The target is the molybdenum-pterin-binding protein MopA from Thermodesulfobacteriota, or possibly one domain of it. Its site combines an exposed strand with a helical face rich in hydrophobic side chains.

Target: MSNKKFDMSGKLFIHMEDGKPLDFESIDLLEQVGIHGSIARTAREIGISYPKVWHTIDYLNRLSEKPLVVKSAGGRGGGGGTTLTEEGRKFLKRYRSIQRTHMRFIRQMEDRFFMK

Starting minibinder, 93 residues: SNVLRIIFKFQNLIGIKALVNLLSGDDDDDNSEILKEFFKDLTKFLVKVMKLLRDDDDDDDDDDDEELKKMAKKIVEELVEEFLDDDDDDDDD

Here is the predicted structure of the unmutated complex.
Amino acid sequence: MSNKKFDMSGKLFIHMEDGKPLDFESIDLLEQVGIHGSIARTAREIGISYPKVWHTIDYLNRLSEKPLVVKSAGGRGGGGGTTLTEEGRKFLKRYRSIQRTHMRFIRQMEDRFFMK
Amino acid sequence: SNVLRIIFKFQNLIGIKALVNLLSGDDDDDNSEILKEFFKDLTKFLVKVMKLLRDDDDDDDDDDDEELKKMAKKIVEELVEEFLDDDDDDDDD
């Protein structure tokens, strides 16, 4: 049995100038809205309230000077269409790269200083 | 333009506090060097993250490294102060 009492983990918070943190759960939510094409469908599929998804997406849109998502004219199906803009796709790619860098750093710290 | 600030926070602070307490409570030079290496690696990580946040095109930017290092060192100093406050806060019986 390895000594697991001191497993290292970390959470990266990126704070905007207004002080509100941006975490990878918010980035995951943006990605899911792009996949489902709908804030309402995303809320149902993930099991999160519609206002929480909406506020997260609205906040991310305001952080970027260019919209990360746009509403498209929706057919029937409720909630209209929501699609990632080109800026939204670049935003996701950038933050996924940061996420990978963060996870690699955490593993390096475990290997170097905590001796698992 | 948007200036992003990065706050790094370890979710398993028990392991980090234990490491800092073991290394910082003694003036042993070996412990001081290990602690310096730890915060040096953290600083390098933060610089990497800041470069990624700047949108993707500065693989090799000698001009910006000093500003990014200063910002990263400030973040590390805040983290270190947080750990030291925990030491001072609790003189438990």

The binder's strand pairs with target K11, F13 and H15, while its second helix runs along the target from R94 to F113. All structures and outcomes here are computed, and none has been tested experimentally. Each variant is made from, and compared with, the best design so far, called the template.

Does I7H + D41Q hurt binding to the target?

Result: No, it is predicted to be essentially neutral. On the binder's strand, H7 still touches target H15 but loses the backbone hydrogen bond to target F13. In the second helix, Q41 keeps contact with target M109 and R112 but cannot form aspartate's salt bridge. These losses appear tolerable, and the template stays.

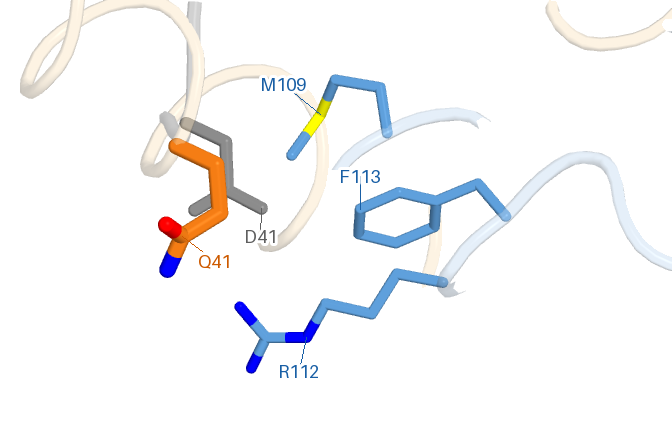
D41Q near target M109, R112 and F113, with the old side chain gray, the new one orange and target residues blue. Throughout, dashed lines are the polar contacts of just the one model drawn; the text counts only contacts that most of the models share.

How does F10A + F45I affect the favourability of binding?

Result: It is predicted to go down, and no reliable pose emerges. The binder's strand residue F10 had packed against target M8, F105 and I106, and its helix residue F45 against target T101, H102 and F105. Removing both rings probably leaves this hydrophobic patch poorly covered.

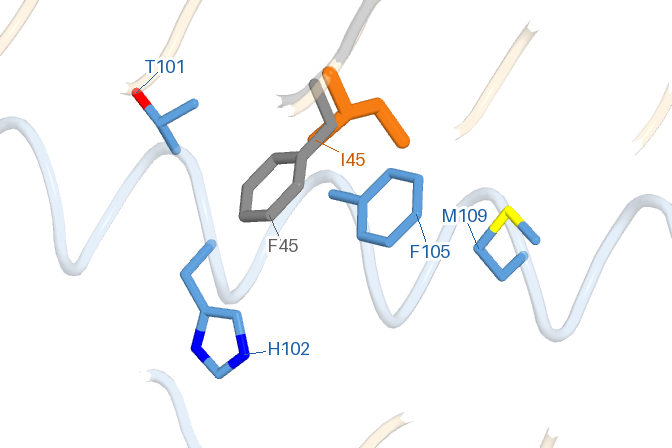
F45I laid onto the earlier design's pose, with target T101, H102, F105 and M109.

Does the F8Y + L52Q variant bind better or worse than the template?

Result: Better; predicted binding improves. Strand position 8 had touched target L12 and F105; tyrosine keeps L12, reaches G10 and K11, and hydrogen-bonds to H102. In the second helix, Q52 retains leucine's contact with target I98 and adds hydrogen bonds to S97 and T101. Either set of polar partners could explain the gain, and both mutations enter the template.

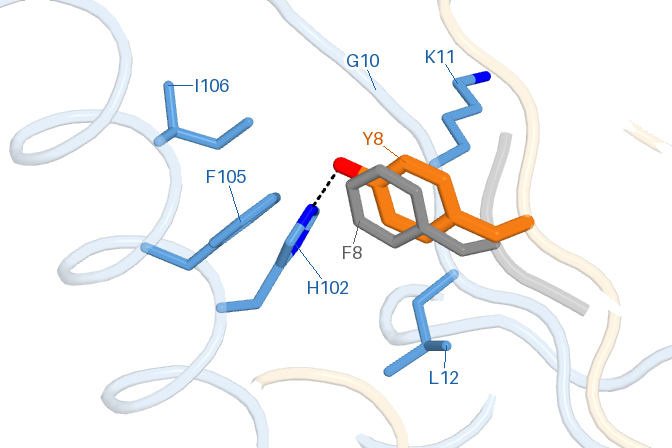
F8Y with target G10, K11, L12, H102, F105 and I106.

Does R5H + Y8N + K9N + F38T improve binding?

Result: No, predicted binding declines. Along the binder's strand, H5 keeps its backbone bond to target H15, but N8 loses tyrosine's packing and bond to target H102, and N9 no longer pairs with target K11. In the second helix, T38 hydrogen-bonds to target R112 but gives up M8 and M109. A loosened strand and reduced hydrophobic cover are plausible causes.

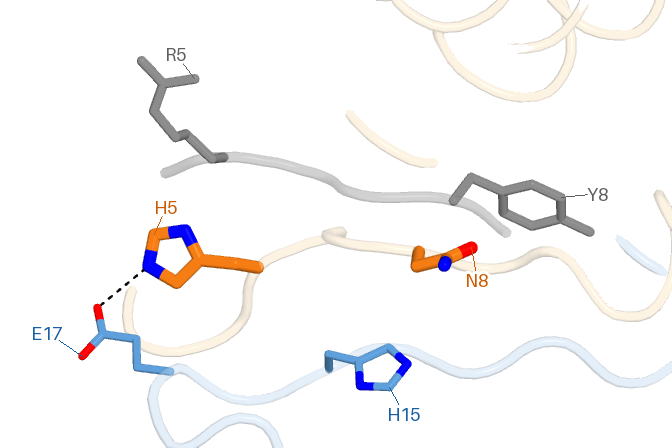
Y8N and R5H, with the old binder laid onto the new pose and target H15 and E17 drawn.

Does F10T + Q52N hurt binding?

Result: Yes, predicted binding suffers greatly, and the binder cannot be placed with confidence. Threonine removes the strand's ring beside target M8, while the shorter asparagine may not reach target S97 and T101. Their shares of the loss cannot be separated.

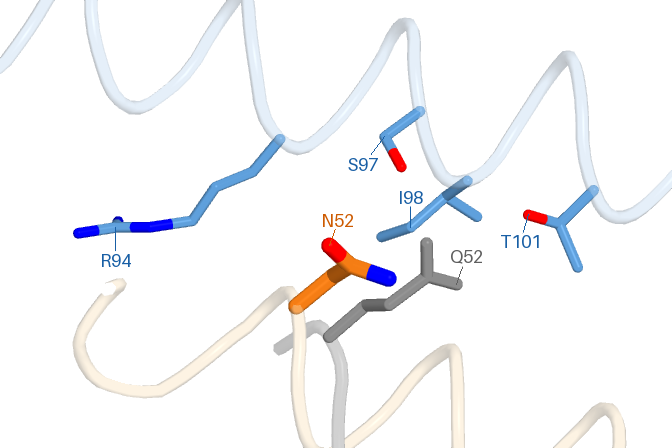
Q52N with target R94, S97, I98 and T101.

How does I7A + A18Y affect the favourability of binding?

Result: It is predicted to go up. A7 sheds isoleucine's packing on target F13 and H15 but keeps the backbone bond to F13. In the binder's first helix, Y18 meets target F6 as alanine did, perhaps more fully with its ring. Both mutations are carried forward.

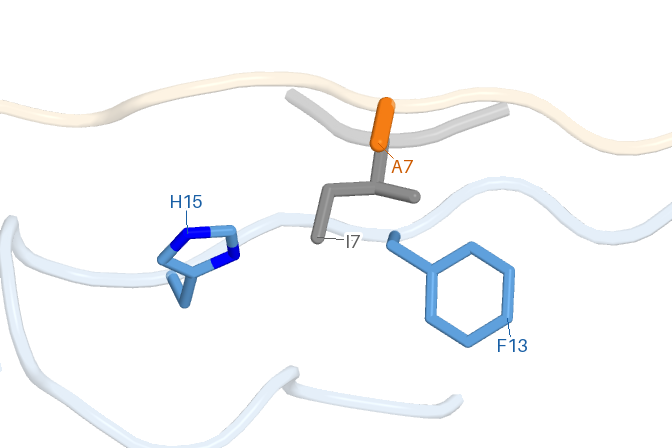
I7A with target F13 and H15.

Does V49A + R54E bind better or worse than the template?

Result: Neither; the prediction is about the same. Shrinking V49 in the binder's second helix loses target L12 and most contact with I98, though binder F45 now reaches L12 and may compensate. Loop position 54 only grazes target R94 with either charge. The template is unchanged.

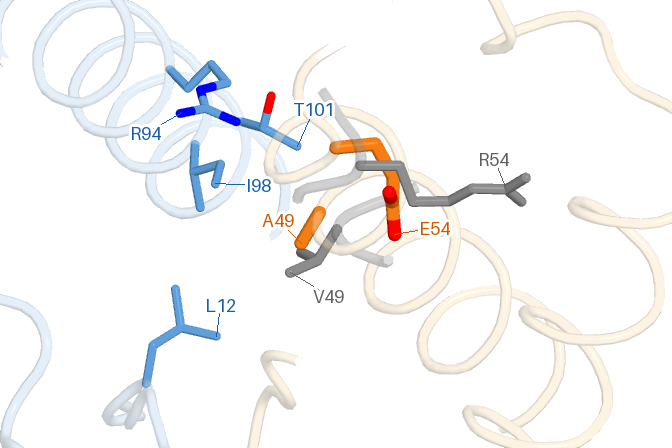
V49A and R54E with target L12, R94, I98 and T101.

Does R5L + F10L improve binding?

Result: No, predicted binding declines. On the binder's strand, L5 keeps its backbone bond to target H15 but loses target E17, an acid suited to arginine. L10 only brushes target M8, where phenylalanine had packed, suggesting that hydrophobicity alone may be insufficient.

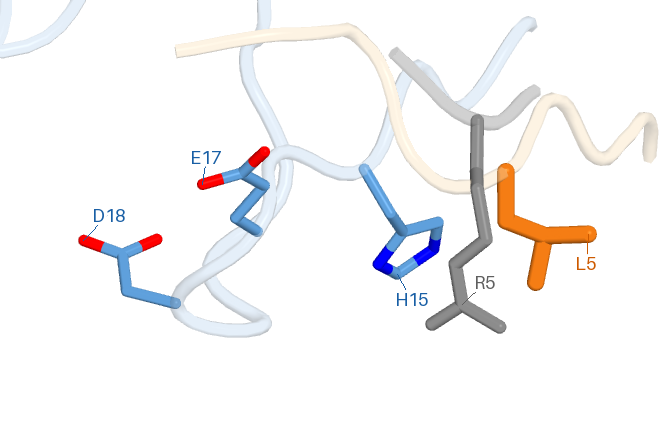
R5L with target H15, E17 and D18.

Does A7F + F10H hurt binding?

Result: Yes, predicted binding suffers, and the pose changes. F7 rests on target H15 without the backbone bond to F13, while the more polar H10 finds no stable partner. H7 lost that same bond in a neutral variant, which points tentatively to position 10.

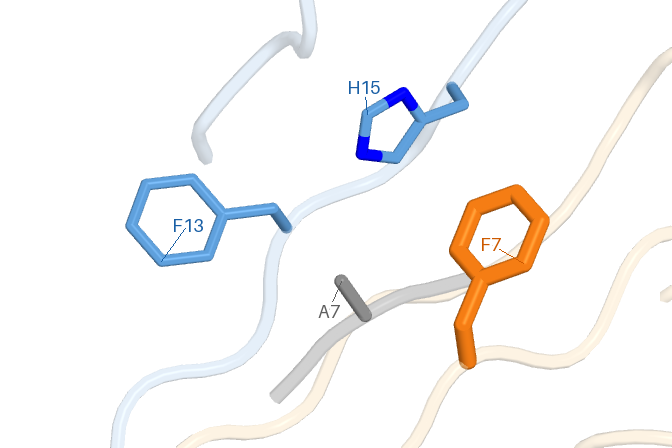
A7F with target F13 and H15.

How does Y18F + F38Y affect the favourability of binding?

Result: It is predicted to fall sharply, leaving no dependable pose. The binder loses a hydroxyl beside target F6 and gains one against target M8, M109 and F113. Burying a polar group among those nonpolar side chains could be costly, but neither mutation is tested alone.

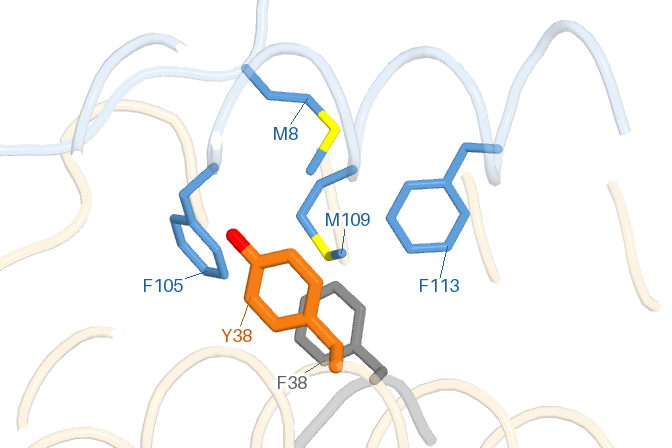
F38Y with target M8, F105, M109 and F113.

Does I14P + G15F + E33K + F38V bind better or worse than the template?

Result: Better; predicted binding improves. In the binder's first helix, P14 settles against target F6, which isoleucine only grazed, and F15 covers target F6, M8, M109 and F113, where glycine offered little. In the second helix, V38 keeps target M109 and F113 but releases M8, and position 33 remains without steady contact. The smaller valine may make room for the new ring. All four mutations join the template.

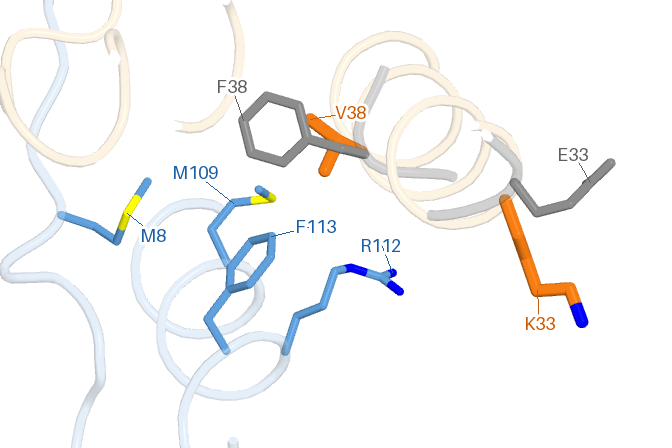
F38V and E33K with target M8, M109, R112 and F113.

Does K17E + M71R improve binding?

Result: Yes, predicted binding improves. Neither position, in the binder's first and third helices, touches the target steadily before or after. Binder Q52 gains a bond to the backbone of target S97, while backbone pairing near the binder's N-terminus is lost. The contacts do not clearly explain the gain. Both mutations are kept.

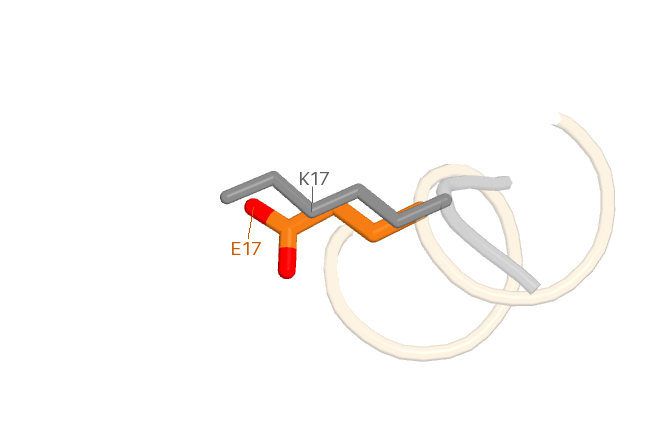
K17E, with no target residue close enough to draw.

Does L13P + N31S hurt binding?

Result: No, it is predicted to be essentially neutral. These positions, in the binder's first and second helices, lack lasting target contact in either form, which may explain the tolerance. The template stays.

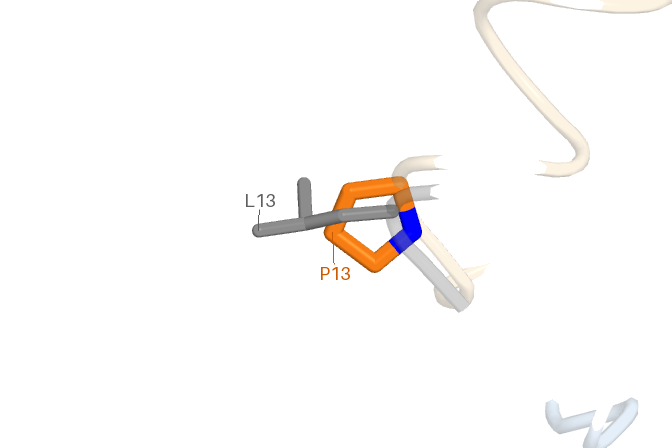
L13P, with no target residue close enough to draw.

How does F15Y + D55Q affect the favourability of binding?

Result: It is predicted to drop steeply. Y15 keeps target F6 and M8 but loses M109 and F113, perhaps because its hydroxyl suits that greasy patch poorly. In the binder's loop, Q55 touches target R94 without aspartate's salt bridge. Binder Y8 and F10 also lose target F105.

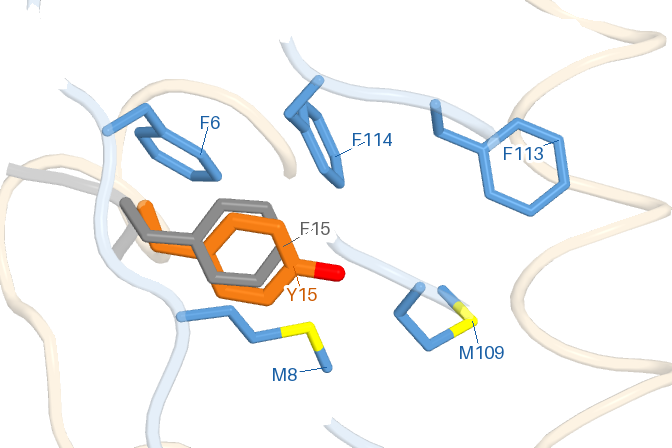
F15Y with target F6, M8, M109, F113 and F114.

Does N2Q + A7E bind better or worse than the template?

Result: Neither; predicted binding is about the same. Near the binder's N-terminus, Q2 trades target E65 for a backbone bond with target E17. E7 keeps the strand pairing with target F13 and adds a hydrogen bond to H15, possibly too exposed to help much. Neither mutation is kept.

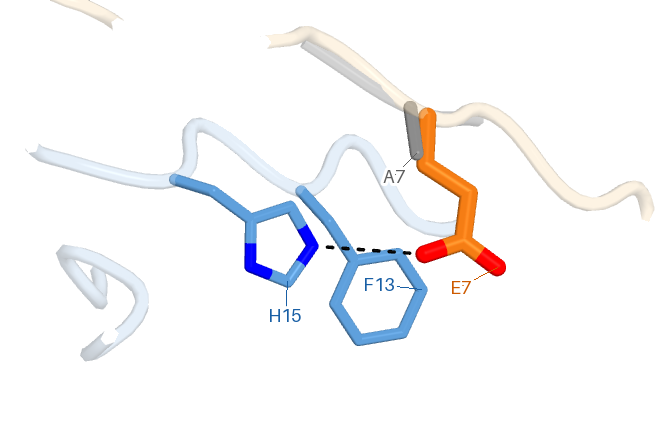
A7E with target F13 and H15.

Does Y8F + D41E improve binding?

Result: No, predicted binding declines greatly. F8 still packs on target L12, H102 and F105, but loses G10, K11 and the hydrogen bond to H102. The longer E41 keeps the salt bridge to target R112 but loses Q108. Together with the earlier gain from F8Y + L52Q, this suggests that the hydroxyl matters, though no variant isolates it.

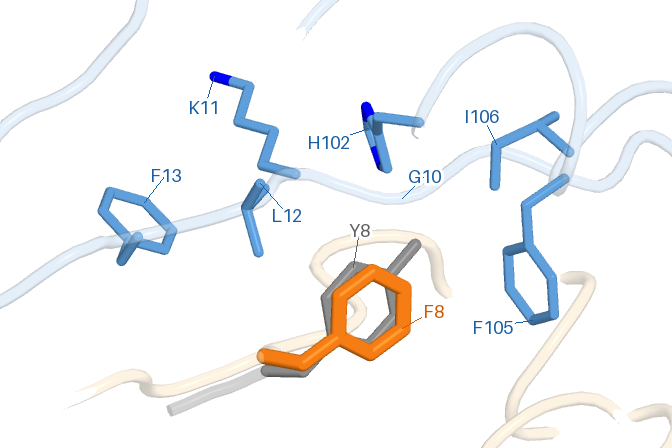
Y8F with target G10, K11, L12, F13, H102, F105 and I106.

Does V3E + F10K + F45M + D55N hurt binding?

Result: Yes, predicted binding suffers badly. Binder loop position 3 is marginal with either residue. Charged K10 abandons target F105, M45 keeps target T101, H102 and F105 but loses L12, and neutral N55 forfeits the salt bridge to target R94. Hydrophobic and electrostatic losses probably add up.

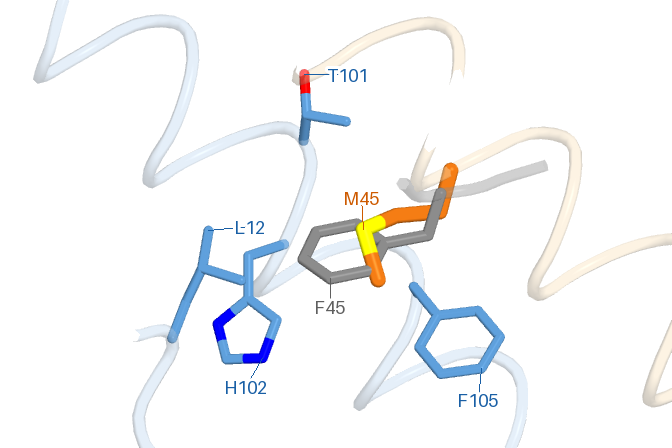
F45M with target L12, T101, H102 and F105.

The best design is the template completed by K17E + M71R. It has a confidently modelled interface and is predicted to bind far better than the start.

Final design: SNVLRIAYKFQNLPFIEYLVNLLSGDDDDDNSKILKEVFKDLTKFLVKVMKQLRDDDDDDDDDDDEELKKRAKKIVEELVEEFLDDDDDDDDD

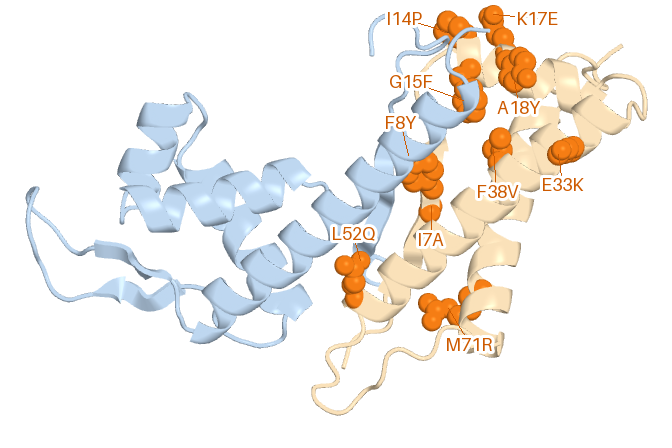
The whole final complex, with the target pale blue, the binder pale orange and side chains that differ from the start as orange spheres.

Since mutations always come in groups, individual preferences are inferences. The predictions favor a binder strand paired with target K11, F13 and H15, carrying tyrosine at 8 to reach target H102 and phenylalanine at 10 beside target F105. Position 7 can be small. They also favor hydrophobic cover for target F6, M8, M109 and F113, supplied by binder P14, F15, Y18 and V38. Along the second helix and the following loop, they favor phenylalanine at 45 against target F105, glutamine at 52 for target S97 and T101, and aspartate at 55 for target R94. Aspartate at 41 suits target Q108 and R112, although glutamine is tolerated early on.

The changes to avoid are those that accompany predicted losses: replacing binder F10, Y8, F45 or R5, shortening Q52, neutralizing D55, and placing hydroxyl groups at 15 or 38 against the target's hydrophobic patch.